The target is an HTH luxR-type domain-containing protein from Streptomyces: MTSNRKHSAVVCSAVADSLAEAPRPAREGRGRLAVRLLASGGALELTAECHRSFAETYLDVRMTKGELREALIVDGRTALVQSGNGSAGRHAAVITDPAAVGALDLLFAGAWAGARPVADELRLDRSLRGAQTRRILEQLCAGRTDDVAAREIDVSLRTYRRHVADIMRELGANSRFQAGARAVELGLLERC

The starting design is a 64-residue minibinder: PRREVRFFSYEDDDDDDDDFIFKMLRLLEAMEAGDDEEIERLISAVSDPEKRELMLSFYRAVKA

The predicted pose of the binder on its target:
Amino acid sequence: MTSNRKHSAVVCSAVADSLAEAPRPAREGRGRLAVRLLASGGALELTAECHRSFAETYLDVRMTKGELREALIVDGRTALVQSGNGSAGRHAAVITDPAAVGALDLLFAGAWAGARPVADELRLDRSLRGAQTRRILEQLCAGRTDDVAAREIDVSLRTYRRHVADIMRELGANSRFQAGARAVELGLLERC
Amino acid sequence: PRREVRFFSYEDDDDDDDDFIFKMLRLLEAMEAGDDEEIERLISAVSDPEKRELMLSFYRAVKA
Repeated sequence: MTSNRKHSAVVCSAVADSLAEAPRPAREGRGRLAVRLLASGGALELTAECHRSFAETYLDVRMTKGELREALIVDGRTALVQSGNGSAGRHAAVITDPAAVGALDLLFAGAWAGARPVADELRLDRSLRGAQTRRILEQLCAGRTDDVAAREIDVSLRTYRRHVADIMRELGANSRFQAGARAVELGLLERC
Repeated sequence: PRREVRFFSYEDDDDDDDDFIFKMLRLLEAMEAGDDEEIERLISAVSDPEKRELMLSFYRAVKA
């Protein structure tokens, strides 16, 4: 019985460049590490863990829905790559070959460009996980008319339609079918 | 829809060894700060000899 639990985190491109990113020679924070973290999963849980673990590190966190392989890339020169295959446990390697590290860095940059900032995901998650949002999504999946649905959740028809429009915009959905599909995909509903 | 998400792995949520990448990030933070005491502490805290050697290998590669 193979679990398809997949790698949910990609280690960021870490750049030891607090001095390089500060054009003025600011000596207030010696040796601050700048980290771009690309991860998947729950944005709220990840953010809390990062704040707990890396209070002194500048973190730029982005979320992706894709499968990720764990890697840590430093200064475009050194990488640590983990393989989560096999029942014998994880295997990891330190890679310093410039061509290999460069390829990893390029893959990271591509995934990074398509990923969403964690703040956007937190706003979306909070907005979409409210009890009223869940009730509205359930009405849409049940195929209820707006009149019936508004009565069922005890709001005016105008208020209901406004909420539906907000939800569809936040889901990026152009139809109720898309909204239902994305809601299930995001774990907001068990099924539609 | 509550799902526990770990920083470096989504495959499970029951293994303390799964935060090794976080330990490596902490090592990098200590190296950037020049905090030799913290570097020694982090390396010494890894009980698995294979992971400790990997951590040392990484440290040396980044330092060079």

The site is a largely hydrophobic face of the target's strands, bordered by a helix and loops. The binder's first helix sets L25 against target C12, V35, F54 and L72, while its third helix sets F58 against target L72, V74, T78, L80 and V94. All structures and binding changes here are computed, with no measurement to confirm them. Each mutant is made from the baseline, the best design so far, and compared with it.

The first mutant combines L28->V and E29->K in the first helix, and it is predicted to boost binding. The shorter valine keeps target V74 but gives up L33 and L72. The glutamate lies against target E56 and hydrogen bonds to T57, whereas the lysine rests on target L33 and F54 and bonds to the S53 backbone, in a shifted pose. Removing an acid beside another acid may help, but neither mutation is tested alone. Both enter the baseline.

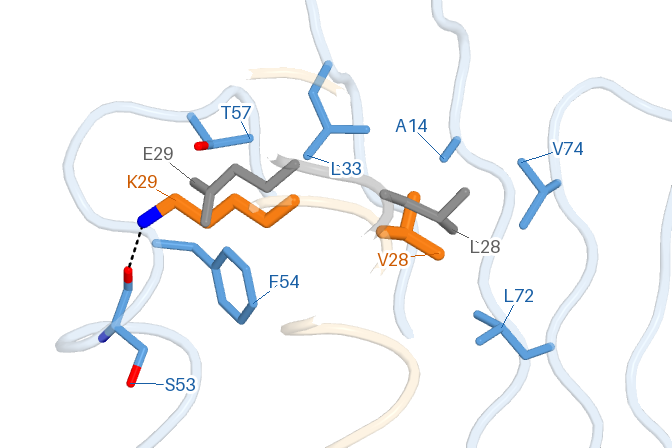
L28->V and E29->K near target L33, S53, F54, T57 and V74, with old side chains gray, new ones orange and target residues blue. Only one of the repeated predictions is pictured each time, with dashes for its possible hydrogen bonds; the discussion ignores those that don't recur across predictions.

E32->P, farther along that helix, scores above the baseline. Glutamate touches target G31, R32 and L33 and bonds to the R32 backbone; proline keeps only the G31 contact. The pose shifts, however, and the backbone of binder E4 gains hydrogen bonds to target T96 and D97. The benefit may therefore arise far from the mutation. Proline is carried forward.

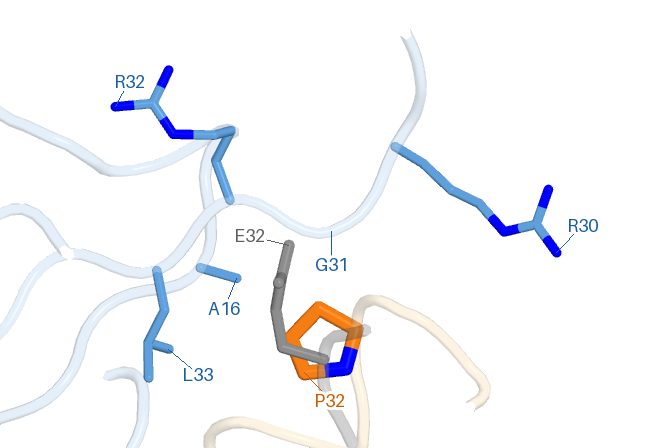
E32->P beside target A16, R30, G31, R32 and L33.

With A33->S in the first helix and L54->W in the third, predicted binding is much weaker. Serine loses alanine's glancing contact with target G31. Leucine touches target L80 and A92, but tryptophan keeps only A92, and binder E4 parts from target D97. The large ring may push the binder out of position, though the serine could also contribute.

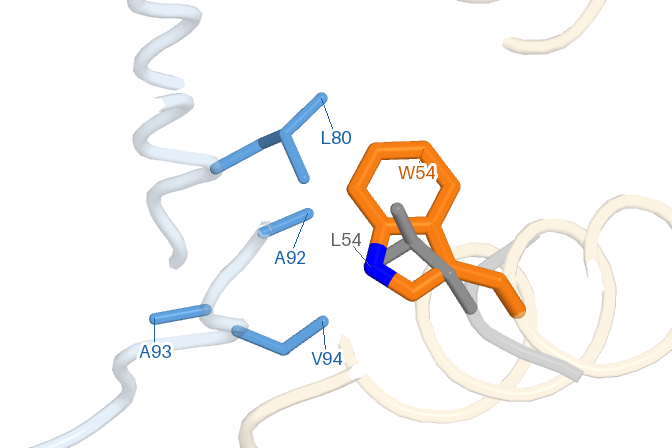
L54->W near target L80, A92, A93 and V94.

Y10->N, in the binder's first strand, scores far below the baseline. Tyrosine hydrogen bonds to target Q82, lies against R90 and pairs with the R90 backbone. Asparagine holds no lasting contact, and binder E4 loses its bonds to target T96 and D97. The long aromatic side chain seems to help hold the whole strand in place.

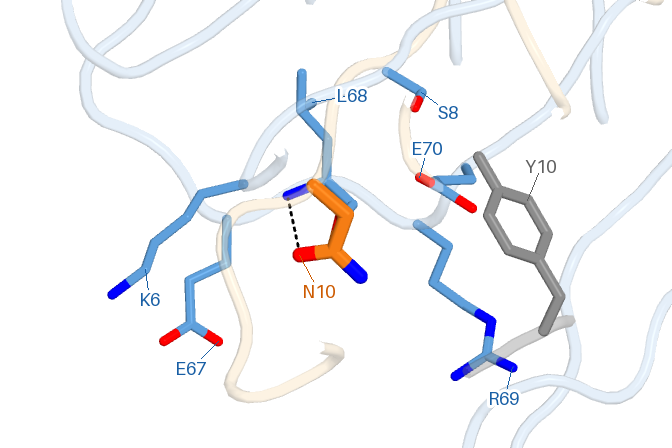
Y10->N, with the old binder laid onto the new pose, near target K6, S8 and E67 to E70.

I21->N, in the first helix, is expected to hurt binding greatly. Isoleucine sits among target V10, E70, A71 and Q82. Asparagine hydrogen bonds to target E70 and Q82, but the binder adopts a different pose. New polar bonds apparently cannot repay the loss of hydrophobic packing here.

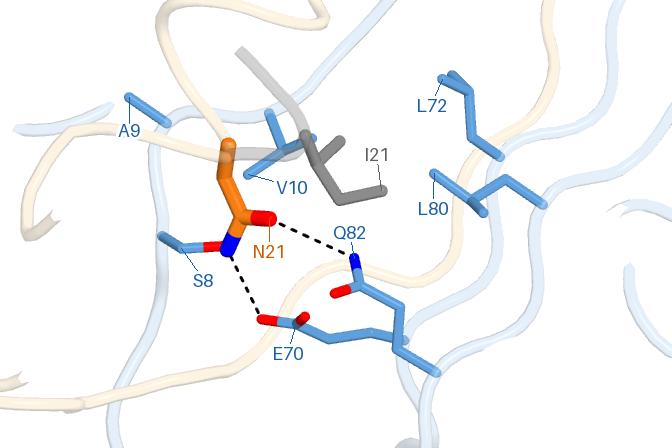
I21->N among target V10, E70, L72, L80 and Q82.

The mutant pairing F8->W in the first strand with F58->L in the third helix underperforms badly in silico. In the baseline, F8 pairs with the backbone of target A92 and touches V94, while F58 covers target L72, V74, T78, A79, L80 and V94. The mutant cannot be placed reliably, so its contacts offer no explanation. Crowding at one position and underfilling at the other are both possible.

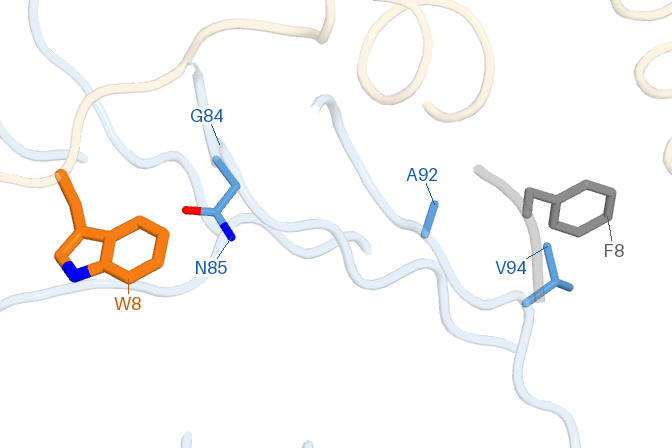
F8->W, with the mutant laid onto the baseline's pose, near target G84, N85, A92 and V94.

V5->A, in the first strand, is predicted to diminish binding. Valine leans on target I95, whereas alanine makes a backbone bond to target S13 in a shifted pose. Binder E4 also loses target D97. Even a small hydrophobic contact may help determine where a strand settles.

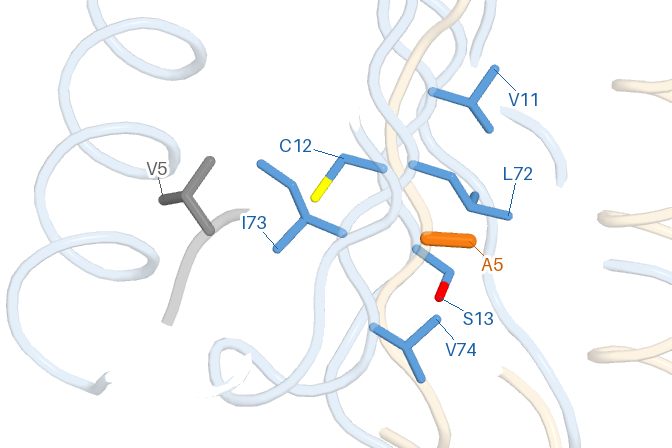
V5->A, with the old binder laid onto the new pose, near target V11 to S13 and L72 to V74.

Together, F20->M and R26->A in the first helix score below the baseline. Methionine makes fuller contact with target Q82 than phenylalanine does, but alanine gives up arginine's hydrogen bond to target S53 and its packing against F54. As the pose shifts, binder F22 leaves target V10 and binder P32 leaves target G31. Losing the arginine is a plausible cause, although the pair cannot be separated.

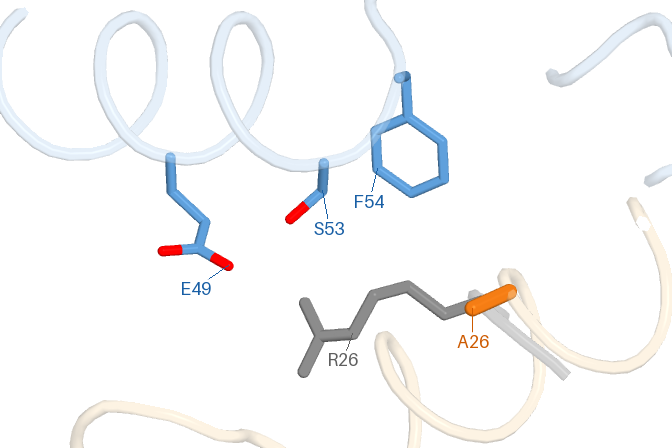
R26->A opposite target E49, S53 and F54.

Predicted binding is weaker with F8->A in the first strand. The backbone bond to target A92 survives, but the side chain no longer reaches V94. Binder R3 gains a salt bridge to target D97 as binder E4 lets go of it, and binder L54 picks up target V94. These adjustments appear insufficient to replace the ring.

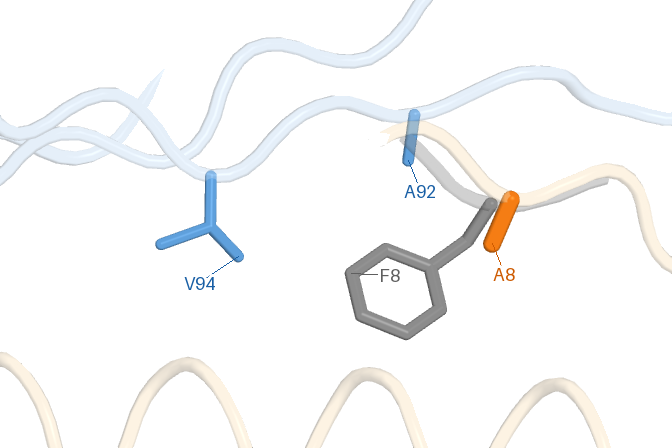
F8->A beside target A92 and V94.

F8->H also underperforms in silico. Like alanine, histidine keeps the backbone bond to target A92 and loses V94. Binder E4 again leaves target D97, and a new salt bridge from binder R26 to target E49 does not rescue the design. The position seems to need phenylalanine's hydrophobic surface, which a smaller, polar ring cannot supply.

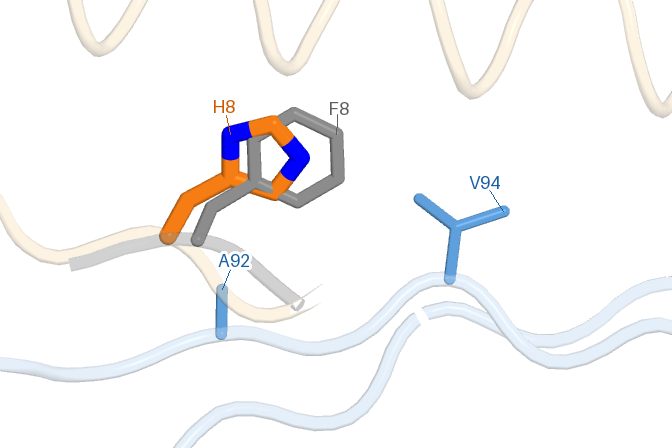
F8->H beside target A92 and V94.

R6->F with S9->W, both in the first strand, is predicted to diminish binding sharply. Arginine pairs with the backbone of target V94, and serine hydrogen bonds to target H91. The mutant takes a different pose: F6 makes backbone bonds to target V11 and I73 and touches C12, I73, D105 and F108, while W9 meets target H7 and E70. The added aromatics may draw the strand to another surface, where plentiful contacts need not mean a better overall fit.

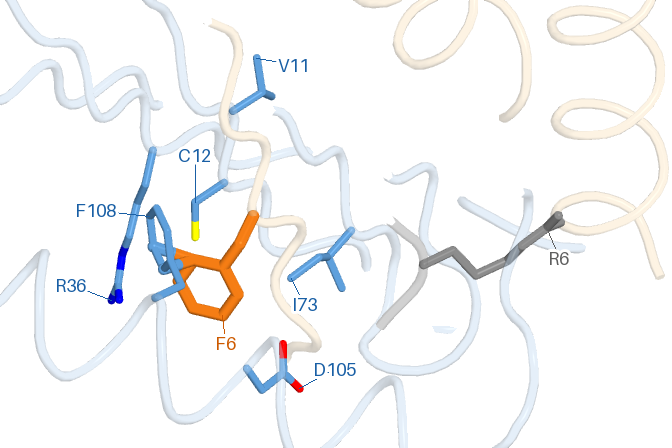
R6->F, with the old binder laid onto the new pose, near target V11, C12, I73, D105 and F108.

Combining F8->P in the strand with F20->L in the first helix is expected to hurt. Leucine reaches target L80 and Q82, where phenylalanine only grazes Q82. Proline, however, loses both target A92 and V94, and binder E4 loses its bonds to target T96 and D97. Proline has no amide hydrogen and fits strands poorly, so disrupted pairing is a likely, though not isolated, cause.

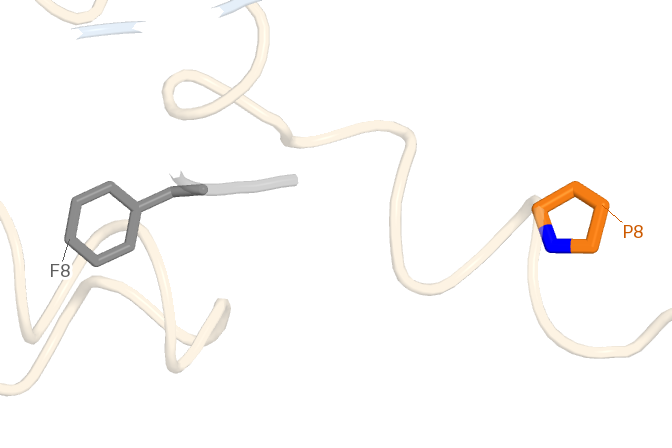
F8->P, with the old binder laid onto the new pose and no target residue near enough to draw.

The mutant with R6->Q in the strand and P32->H in the first helix outperforms the baseline in silico. Glutamine preserves the backbone bond to target V94. Where proline touches only target G31, histidine lies against A16 and L33 and hydrogen bonds to the backbones of G31 and L33. A ring that can both pack and bond plausibly suits this loop, although glutamine may share the credit. Both mutations join the baseline.

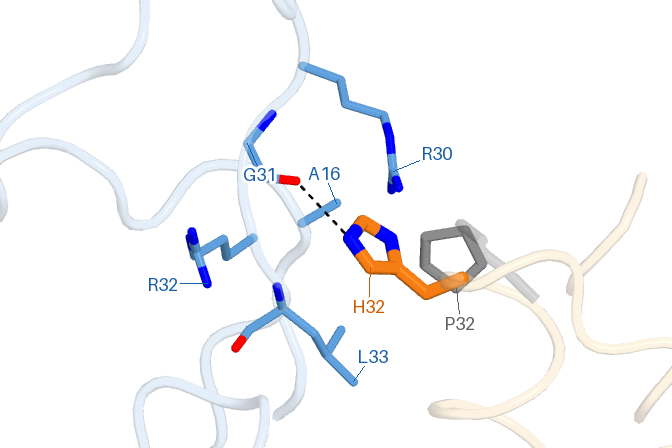
P32->H beside target A16, R30, G31, R32 and L33.

E4->A, just before the strand, and L54->A, in the third helix, together score far below the baseline. Position 4 loses its backbone bonds to target T96 and D97, and position 54 now only brushes L80, A92 and V94. Binder V5, Q6 and F7 also lose target I95, V94 and A93, respectively. Removing the like-charge pairing of binder E4 with target D97 might look attractive, but any benefit seems outweighed as the strand loosens. Either mutation could be responsible.

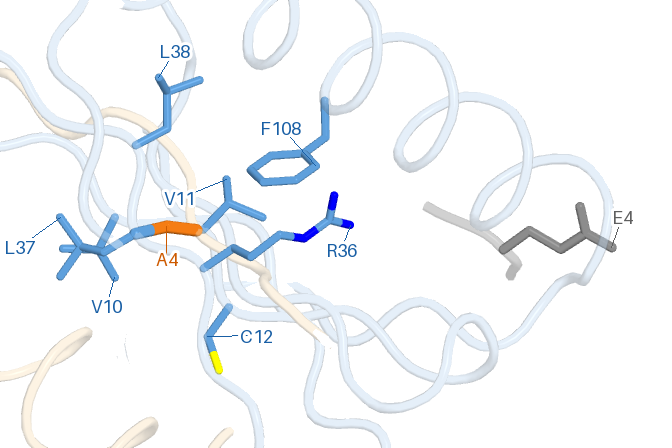
E4->A, with the old binder laid onto the new pose, near target V10 to C12, R36 to L38 and F108.

I21->M and K29->L, both in the first helix, leave predicted binding about the same. Methionine keeps target E70, A71 and L80, trading V10 for L72 and Q82. Leucine retains lysine's contacts with target F54 and T57 but loses the S53 backbone bond and the E56 salt bridge. Nonpolar packing may be enough at both positions, or opposing effects may cancel. The baseline keeps I21 and K29.

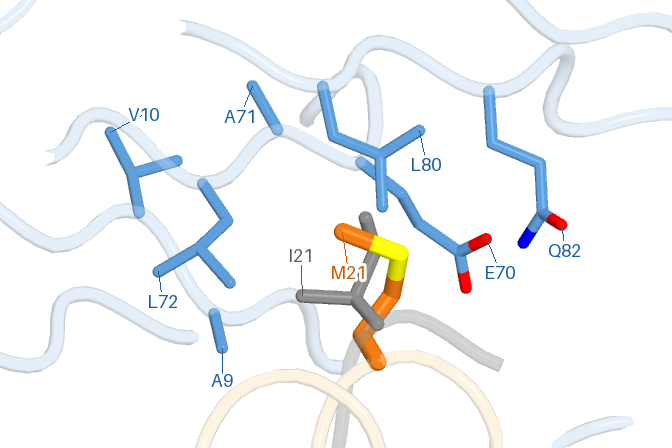
I21->M among target V10, E70, A71, L72, L80 and Q82.

Y10->A, in the first strand, gives weaker predicted binding. Alanine merely skims target G89, without tyrosine's bonds to Q82 and R90. Binder D17 moves against target R90, but binder E4 loses its backbone pairing with target T96 and D97. As with asparagine, removing the tyrosine appears to unsettle the opposite end of the strand.

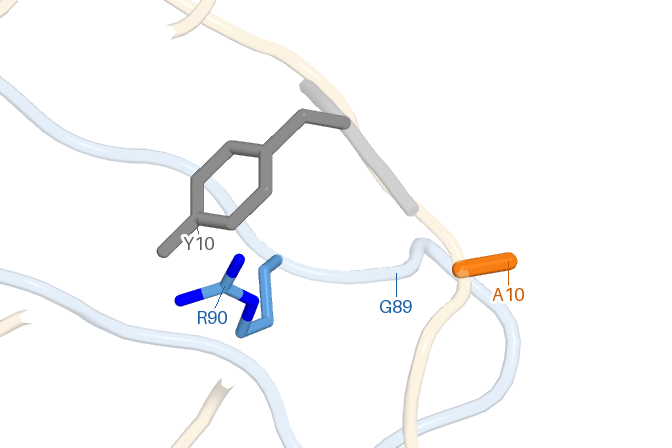
Y10->A, with the old binder laid onto the new pose, near target G89 and R90.

D18->N, in the acidic loop before the first helix, scores about level with the baseline. Aspartate has no persistent partner, and asparagine only grazes target R5. This charge probably matters little at the rim of the interface, and the mutation is not kept.

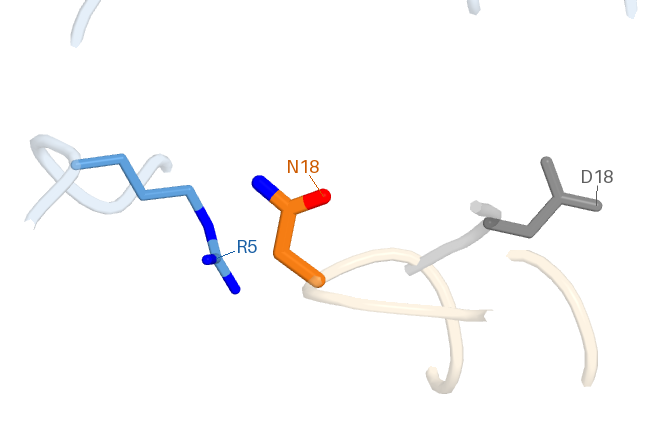
D18->N, with the old binder laid onto the new pose, near target R5.

The best design overall carries R6->Q, L28->V, E29->K and E32->H, the last by way of proline, and its predicted binding is far stronger than the starting design's: PRREVQFFSYEDDDDDDDDFIFKMLRLVKAMHAGDDEEIERLISAVSDPEKRELMLSFYRAVKA

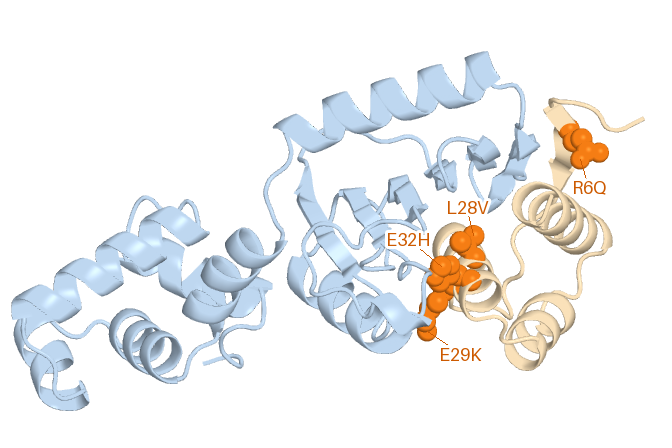
The final complex, with the target pale blue, the binder pale orange and side chains that differ from the start as orange spheres.

The predictions favor a binder that covers the target's hydrophobic face with helices and pairs a strand with target R90 to D97. On the helices, binder I21, F22, M24, L25, V28, L54, F58 and V62 supply the nonpolar surface, though several are never varied. Position 21 favors a hydrophobic side chain, and the mutants that resize L54 or F58 all fare much worse, each alongside another mutation. At the rim, the favored design has R26 and K29 reaching target F54, and H32 bonding to the backbone of target G31 and L33.

Along the paired edge, the predictions favor backbone bonds from binder positions 4, 6, 8 and 10, supported by valine at 5, phenylalanine at 8 and tyrosine at 10. They argue against trimming those side chains or putting asparagine at 21 and, less directly, against proline or extra aromatic bulk in the strand. A new local contact is expected to be of little use if it comes at the cost of that strand pairing.